# A nanobody against a putative DNA-binding protein

The target is a putative DNA-binding protein, or possibly one domain of it.

Target sequence: MIKLTTELQPGKIFYHVCGVNRTETKAGEITRYIVASGTHDVELGMLGVYSRKSPFFNVICEYENYHGEIDSYSSERSAHDMGVFKPGEKRSVHNLNRGFWTREEAEQFIKELQENKFSDPDDQAFADGLTPAEDFRRQQEFMDSYLDSCDYDYYDFDDGEK

Starting nanobody: QVQLVETGGGLVQAGGSLRLSCATSGFTMSNRFMGWYRQAPGKERELVASIYNEDLINYADSVKGRFTISRDNAKNTISLEMNSLKPDDTAVYYCNIFIIFSGDEKNWGQGTQVTVSS

In silico complex, binder last:
């Protein structure tokens, strides 16, 4: 199972799995994206205060509009929020979000989430460190990122507030 | 049904220029990620340039600075301006769209041959 890294190829389709609520029904949804760019650094922080650079990249999201036609929009995503790290970089992640180049790998990861048993020891270590309360809190803390990255489909993007 | 027709290829001397055009039909172009590909004999097809809009354009390293992709939604066309052509640019050039929604098989046209002589 080969997880996405920041070695991104524009035009490639990837399959993204949001790992929040891994023991509930929302775990296991696969979202398809088109890679629309390589990474670029975004400075995060306040002007005149501490700042850091974080990698971001662009995706194309397809959806069916109300006329039944296929339409799309571009979206800029935090690589780290999507679980996308540099090759060989240790994943100090606060989530179990993962991207894959094949649907079969994404489906395998869904099974790992549902069973709470991971073939990658780093994924297992992160999962073992999460309590149900921490998992729920992390979902709420990443509301915008969750709605962009982990939604059932593109319709929830407009209806993501609860 | 998606249809793609490539034109503008030909024989050109190294250092010369060509402009390829791709006429499209069977989809709404204005919100589509599209690209130009090329395939040299005995090699796999490779992405050369891609465009979603003016702010979201990518080029392969081998053509960056020499090729320019553009689109004209009113004419349902995308174009590839190729300058400073090299013999290594010799290939059949194809255009296509990136689709992931149901029925997302790529439909390749015949392509247009570009031959760069030294």
């Amino acid at each position: 199972m080969i997880k996405l890294t920041t070695e991104l190829q524009p035009g490639k389709i990837f399959y993204h799995v949001c790992g929040v609520n891994r023991t509930e029904t929302k775990a296991g949804e696969i979202t398809r994206y088109i890679v629309a760019s390589g990474t670029h650094d975004v400075e995060l922080g306040m002007l005149g205060v501490y700042s850091r650079k974080s990698p971001f990249f662009n995706v194309i999201c397809e959806y069916e509009n109300y006329h039944g036609e296929i339409d799309s929009y571009s979206s800029e995503r935090s690589a780290h929020d999507m679980g996308v790290f540099k090759p060989g970089e240790k994943r100090s992640v606060h989530n179990l979000n993962r991207g894959f180049w094949t649907r079969e790998e994404a489906e395998q990861f869904i099974k790992e989430l549902q069973e709470n048993k991971f073939s990658d020891p780093d994924d297992q270590a992160f999962a073992d460190g999460l309590t149900p309360a921490e998992d729920f809190r992390r979902q709420q803390e990443f509301m915008d990122s969750y709605l962009d990255s982990c939604d059932y489909d593109y319709y929830d993007f407009d209806d993501g507030e609860k | 049904q998606v249809q793609l027709v490539e034109t503008g290829g030909g024989l050109v001397q190294a250092g010369g220029s060509l402009r390829l055009s791709c006429a499209t039909s069977g989809f709404t172009m204005s919100n589509r990620f599209m690209g130009w590909y090329r395939q040299a004999p005995g090699k796999e097809r490779e992405l050369v340039a891609s465009i979603y809009n003016e702010d979201l354009i990518n080029y392969a390293d081998s053509v960056k600075g020499r090729f320019t992709i553009s689109r004209d939604n009113a004419k349902n066309t995308i174009s590839l301006e190729m300058n400073s052509l090299k013999p290594d640019d010799t290939a059949v050039y194809y255009c296509n769209i990136f689709i992931i929604f149901s029925g997302d098989e790529k439909n390749w046209g015949q392509g247009t041959q570009v031959t760069v002589s030294s």

The site is mostly strands, with hydrophobic Ile34, Ile60 and Ile70 alongside acidic Glu62 and Asp71, plus loop residues such as Pro10 and Ala36. Numbering is sequential along each chain, with no antibody scheme applied. All structures and binding outcomes here are computer predictions, not measurements. Each trial modifies the parent, the best design so far.

## Trial 1: F33L, F98I, G103D

The binder's Phe33, in CDR1, packs on target Gly11, Ile34, Ala36 and Ile60. In CDR3, Phe98 touches Gly11 and Ile34, while Gly103 has no steady partner.

With these replacements, predicted binding is worse. No reliable pose emerges, and the three effects cannot be separated.

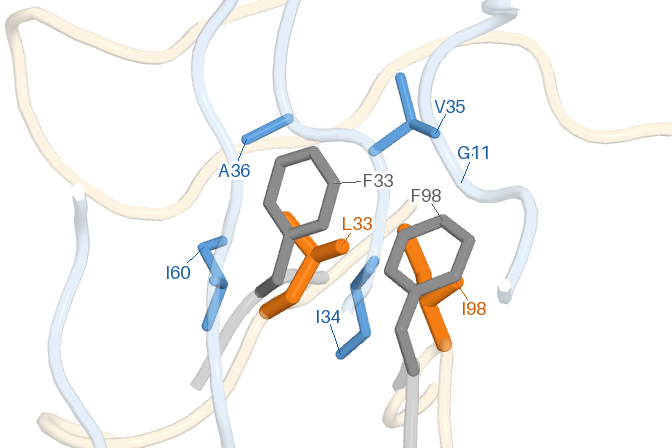
F33L and F98I near Gly11, Ile34 and Ile60, with old side chains gray, new ones orange and target residues blue. Dashes in these pictures mark polar contacts in a single prediction; the text follows the consensus of the predictions, so the two can differ.

## Trial 2: I99M, F101Y, S102D

In CDR3, Ile99 grazes target Ile13 and Glu62, and Ser102 makes no lasting contact. Phe101 packs on Tyr63, Glu64 and Ile70, its backbone hydrogen-bonding to Glu62.

The modelled binding improves, and all three replacements carry forward. Tyr101 hydrogen-bonds to the Glu62 backbone and packs on Glu62, Tyr63 and Ile70, while Met99 and Asp102 scarcely engage. The tyrosine may suit this partly polar patch, but its contribution is not isolated.

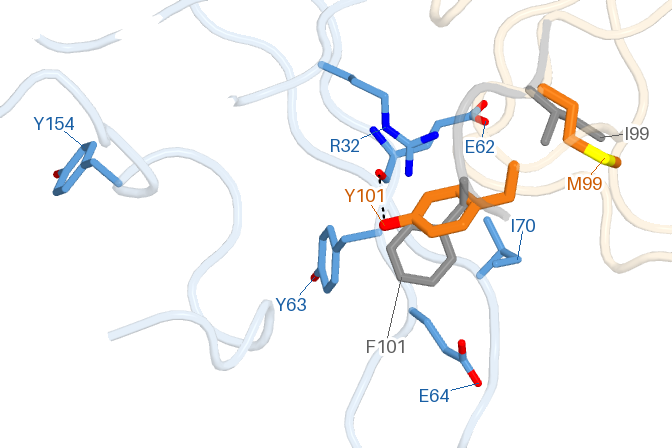
F101Y and I99M near target Glu62, Tyr63 and Ile70.

## Trial 3: N31Y, R32G, F33W

In the parent's CDR1, Asn31 makes a backbone hydrogen bond to target Ser72. Arg32 forms a salt bridge with Glu62 and packs on Ile70, and Phe33 covers Pro10, Ile34, Ala36 and Ile60.

This variant is expected to bind far worse. It has no dependable pose; the lost arginine or either bulky newcomer could be responsible.

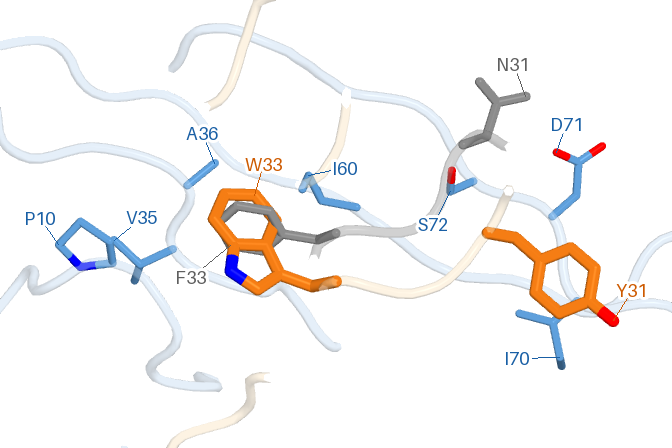
F33W and N31Y near target Ile60, Asp71 and Ser72.

## Trial 4: F33Y, Y52N, F98I

Binder Phe33 and Phe98 both touch target Ile34. Tyr52, in CDR2, packs on Ile60, Ser72 and Ser74 and hydrogen-bonds to Ser72.

In the model, this looks like a much weaker binder, with no convincing pose. Losing two aromatic rings could matter, as could adding a hydroxyl against hydrophobic surface.

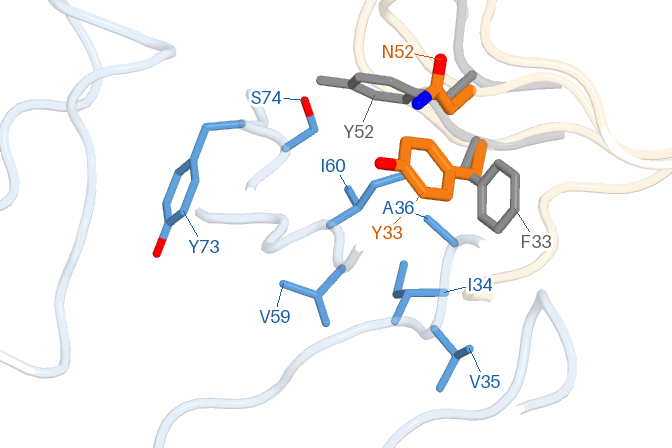
F33Y and Y52N laid onto the parent's pose, near target Ile34, Ile60 and Ser74.

## Trial 5: R32Y, F33M, I100L

Binder Arg32 holds Glu62 and Ile70, and Phe33 covers its hydrophobic patch. Ile100, in CDR3, packs on target Arg32, Tyr33, Ile34 and Glu62, with backbone hydrogen bonds to that arginine and glutamate.

Predicted binding is about the same, so the parent stays. Tyr32 packs on Glu62 and Ile70, Met33 reaches Pro10, Ala36 and Ile60, and Leu100 keeps both backbone bonds. In this combination, packing apparently suffices without the salt bridge.

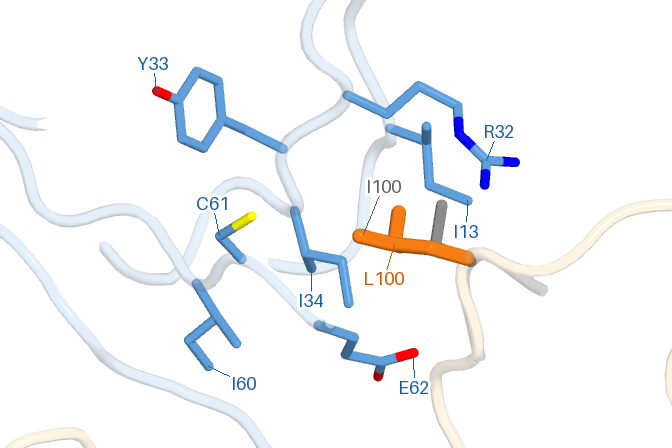
I100L near target Ile13, Arg32, Ile34 and Glu62.

## Trial 6: F98I

On its own this time, the replacement removes the binder ring that lies against target Gly11 and Ile34.

Computed binding is better, and Ile98 is kept. It touches only Gly11, while binder Tyr52 gains packing on Tyr73 and a bond to the Ser72 backbone. Ile100 and Tyr101 each lose a contact. A compact side chain may let the binder settle differently, and the losses in trials 1 and 4 now seem to involve the accompanying replacements.

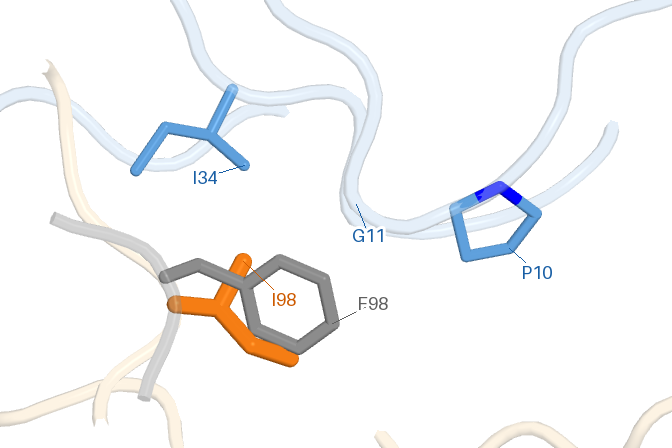
F98I beside target Pro10, Gly11 and Ile34.

## Trial 7: Y52T

The binder's Tyr52 now packs on Ile60, Tyr73 and Ser74, and hydrogen-bonds to Ser72 and the adjoining backbone.

The prediction is far worse, without a trustworthy pose. Threonine retains a hydroxyl but probably lacks the reach and surface to span these strands.

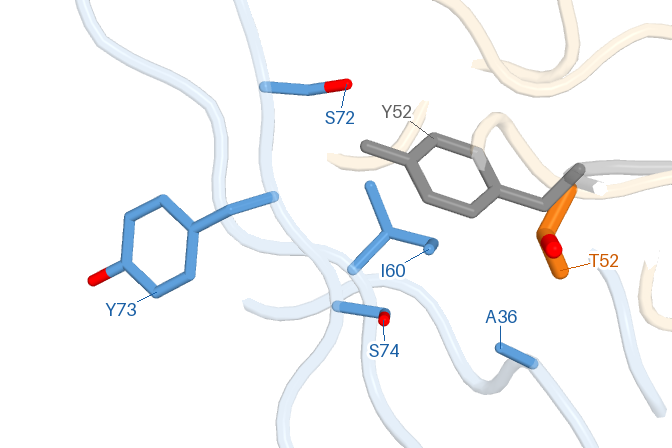
Y52T laid onto the parent's pose, near target Ile60, Ser72 and Tyr73.

## Trial 8: I98Y

Binder Ile98 contacts only target Gly11.

With tyrosine here, the model points to much weaker binding. Tyr98 hydrogen-bonds to the Gly11 backbone and packs on Gly11 and Ile34, but Tyr52 loses the contacts gained in trial 6. A ring here seems to compromise the fit of CDR2.

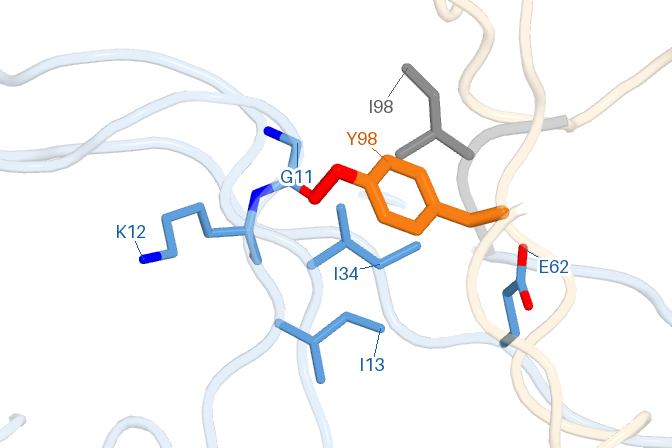
I98Y near target Gly11, Ile13 and Ile34.

## Trial 9: L56Y

Leu56, in the binder's CDR2, packs on target Asn58.

Expected binding falls sharply, and no pose can be assigned with confidence. The larger, more rigid side chain may not fit here.

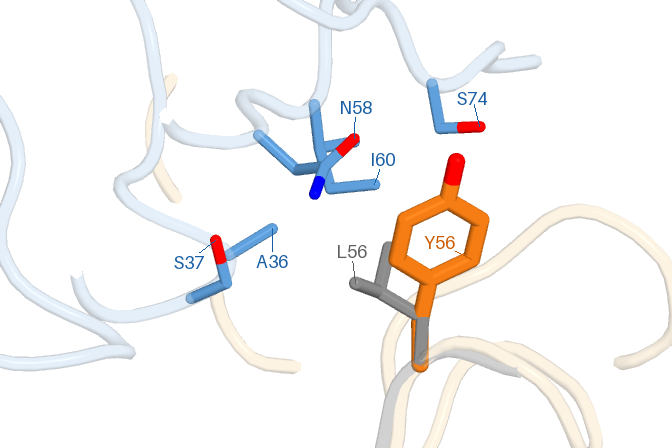
L56Y laid onto the parent's pose, near target Ala36, Asn58 and Ile60.

## Trial 10: R32K

The binder's Arg32 pairs with Glu62 and rests on Ile70.

The variant is predicted to bind far worse. Lys32 finds no steady partner, and Ile100 loses its backbone bond to Glu62 and some packing. Charge alone appears insufficient. Since tyrosine was tolerated in trial 5, a broad, flat group may matter more.

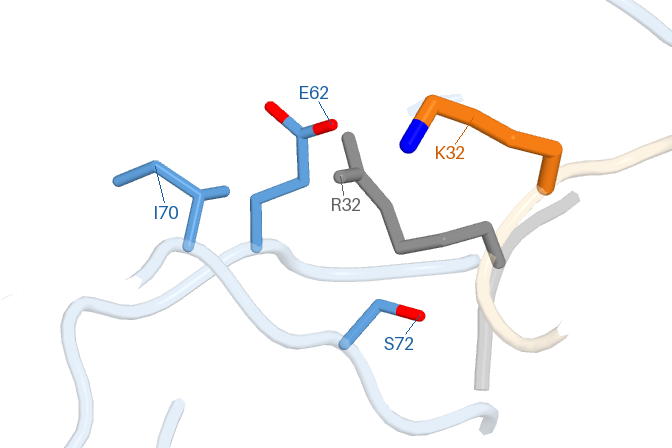
R32K near target Glu62, Ile70 and Ser72.

## Trial 11: F33M, I98F, D102S

In this parent, Phe33 packs on Ile34, Ala36 and Ile60, Ile98 touches Gly11, and Asp102 forms a salt bridge with target Arg32.

This looks like a much poorer binder in the prediction. The pose shifts: Met33 misses Ala36 but makes a backbone bond to Glu62, Phe98 reaches Ile34, and Ser102 has no partner. Tyr52 again loses its trial 6 contacts. The ring at 98 and the missing salt bridge are both suspects.

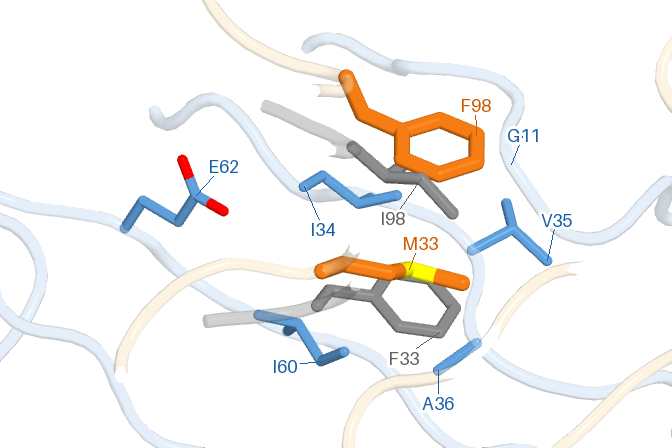
F33M and I98F near target Gly11, Ile34 and Ile60.

## Trial 12: M99S

Binder Met99 only brushes target Ile13, Ile34 and Glu62.

With serine, predicted binding improves, giving a new parent. Ser99 hydrogen-bonds to Glu62, and Tyr101 regains packing on Glu62 and Ile70. A small hydroxyl donor likely suits the carboxylate better than a loosely placed hydrophobic chain.

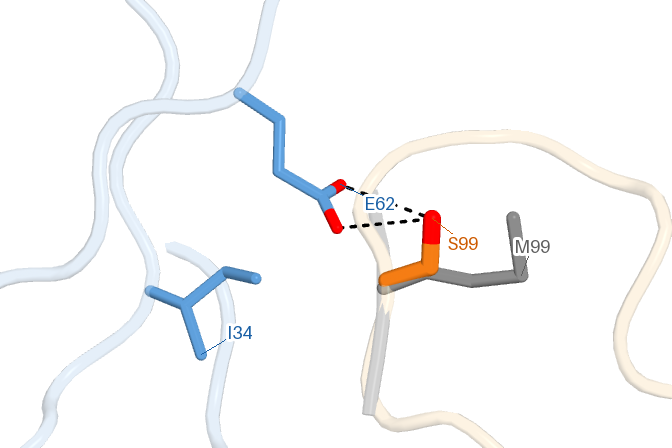
M99S beside target Ile34 and Glu62.

## Trial 13: I98L

Binder Ile98, against target Gly11, gives way to its isomer.

Modelled binding is worse. Leu98 still packs on Gly11, and binder Asn31 trades packing on Asp71 for a bond to the Ile70 backbone. These contacts do not explain the loss, though isoleucine's beta branch may help shape the loop.

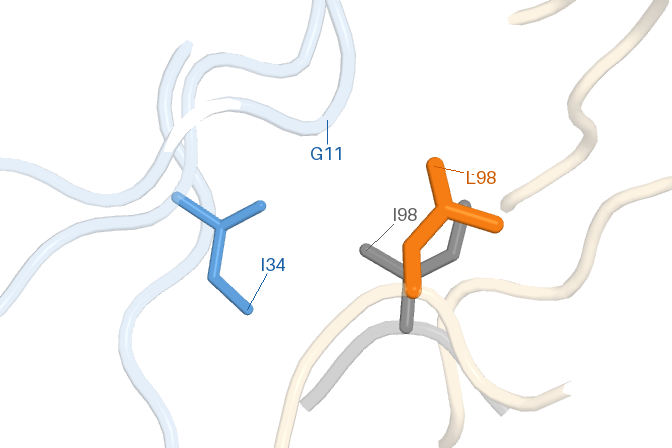
I98L beside target Gly11 and Ile34.

## Trial 14: Y52S

Binder Tyr52 still spans Ile60 and the strand from Ser72 to Ser74.

Predicted binding drops steeply. Ser52 hardly reaches Ile60, and a new bond from binder Glu54 to Ser74 does not compensate. As with threonine, a short side chain apparently cannot replace the ring.

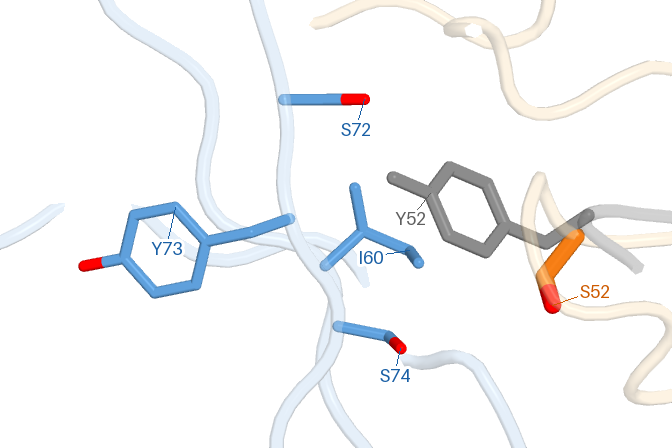
Y52S near target Ile60, Ser72 and Ser74.

## Trial 15: N58R

The binder's Asn58, in CDR2, packs on Pro10 and hydrogen-bonds to the Ala36 backbone.

This variant is computed to bind far worse. Arg58 makes no stable contact, the pose shifts, and binder Asn31 loses Asp71. Arginine is probably too long for this close backbone interaction.

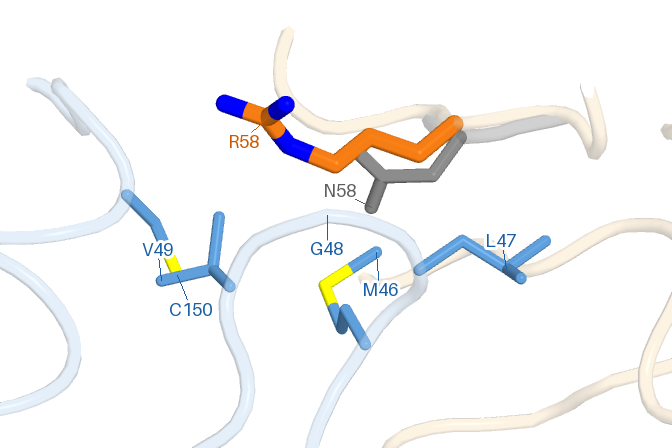
N58R, with the parent laid onto the new pose, near target Met46, Leu47 and Val49.

## What this target wants

The best design comes from trial 12 and carries F98I, I99S, F101Y and S102D relative to the start. It is predicted to bind far better than the starting nanobody, with a confidently modelled interface.

Final sequence: QVQLVETGGGLVQAGGSLRLSCATSGFTMSNRFMGWYRQAPGKERELVASIYNEDLINYADSVKGRFTISRDNAKNTISLEMNSLKPDDTAVYYCNIISIYDGDEKNWGQGTQVTVSS

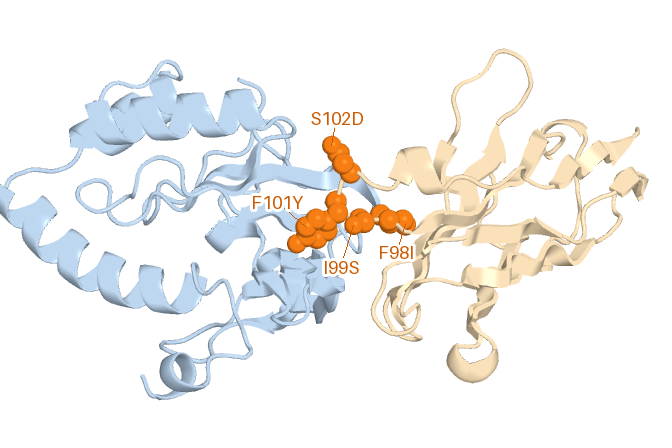
The final complex, target pale blue and binder pale orange, with changed side chains as orange spheres.

In CDR1, the predictions favor keeping Asn31 against target Asp71 and Ser72, a broad side chain such as arginine at 32 across Glu62 and Ile70, and hydrophobic Phe33 over Ile34, Ala36 and Ile60. In CDR2, they favor Tyr52 spanning Ile60 and Ser72, Leu56 against target Asn58, and a short amide at binder position 58 for the Ala36 backbone.

In CDR3, they favor isoleucine at 98 against Gly11, serine at 99 bonding to Glu62, an aliphatic residue at 100 with its backbone bonds intact, and an aromatic at 101 against Tyr63 and Ile70. Tyr101 and Asp102 arrived together, so their separate value is uncertain.

The predictions argue against lysine at 32, short side chains at 52, tyrosine at 56, arginine at 58, and rings or leucine at 98.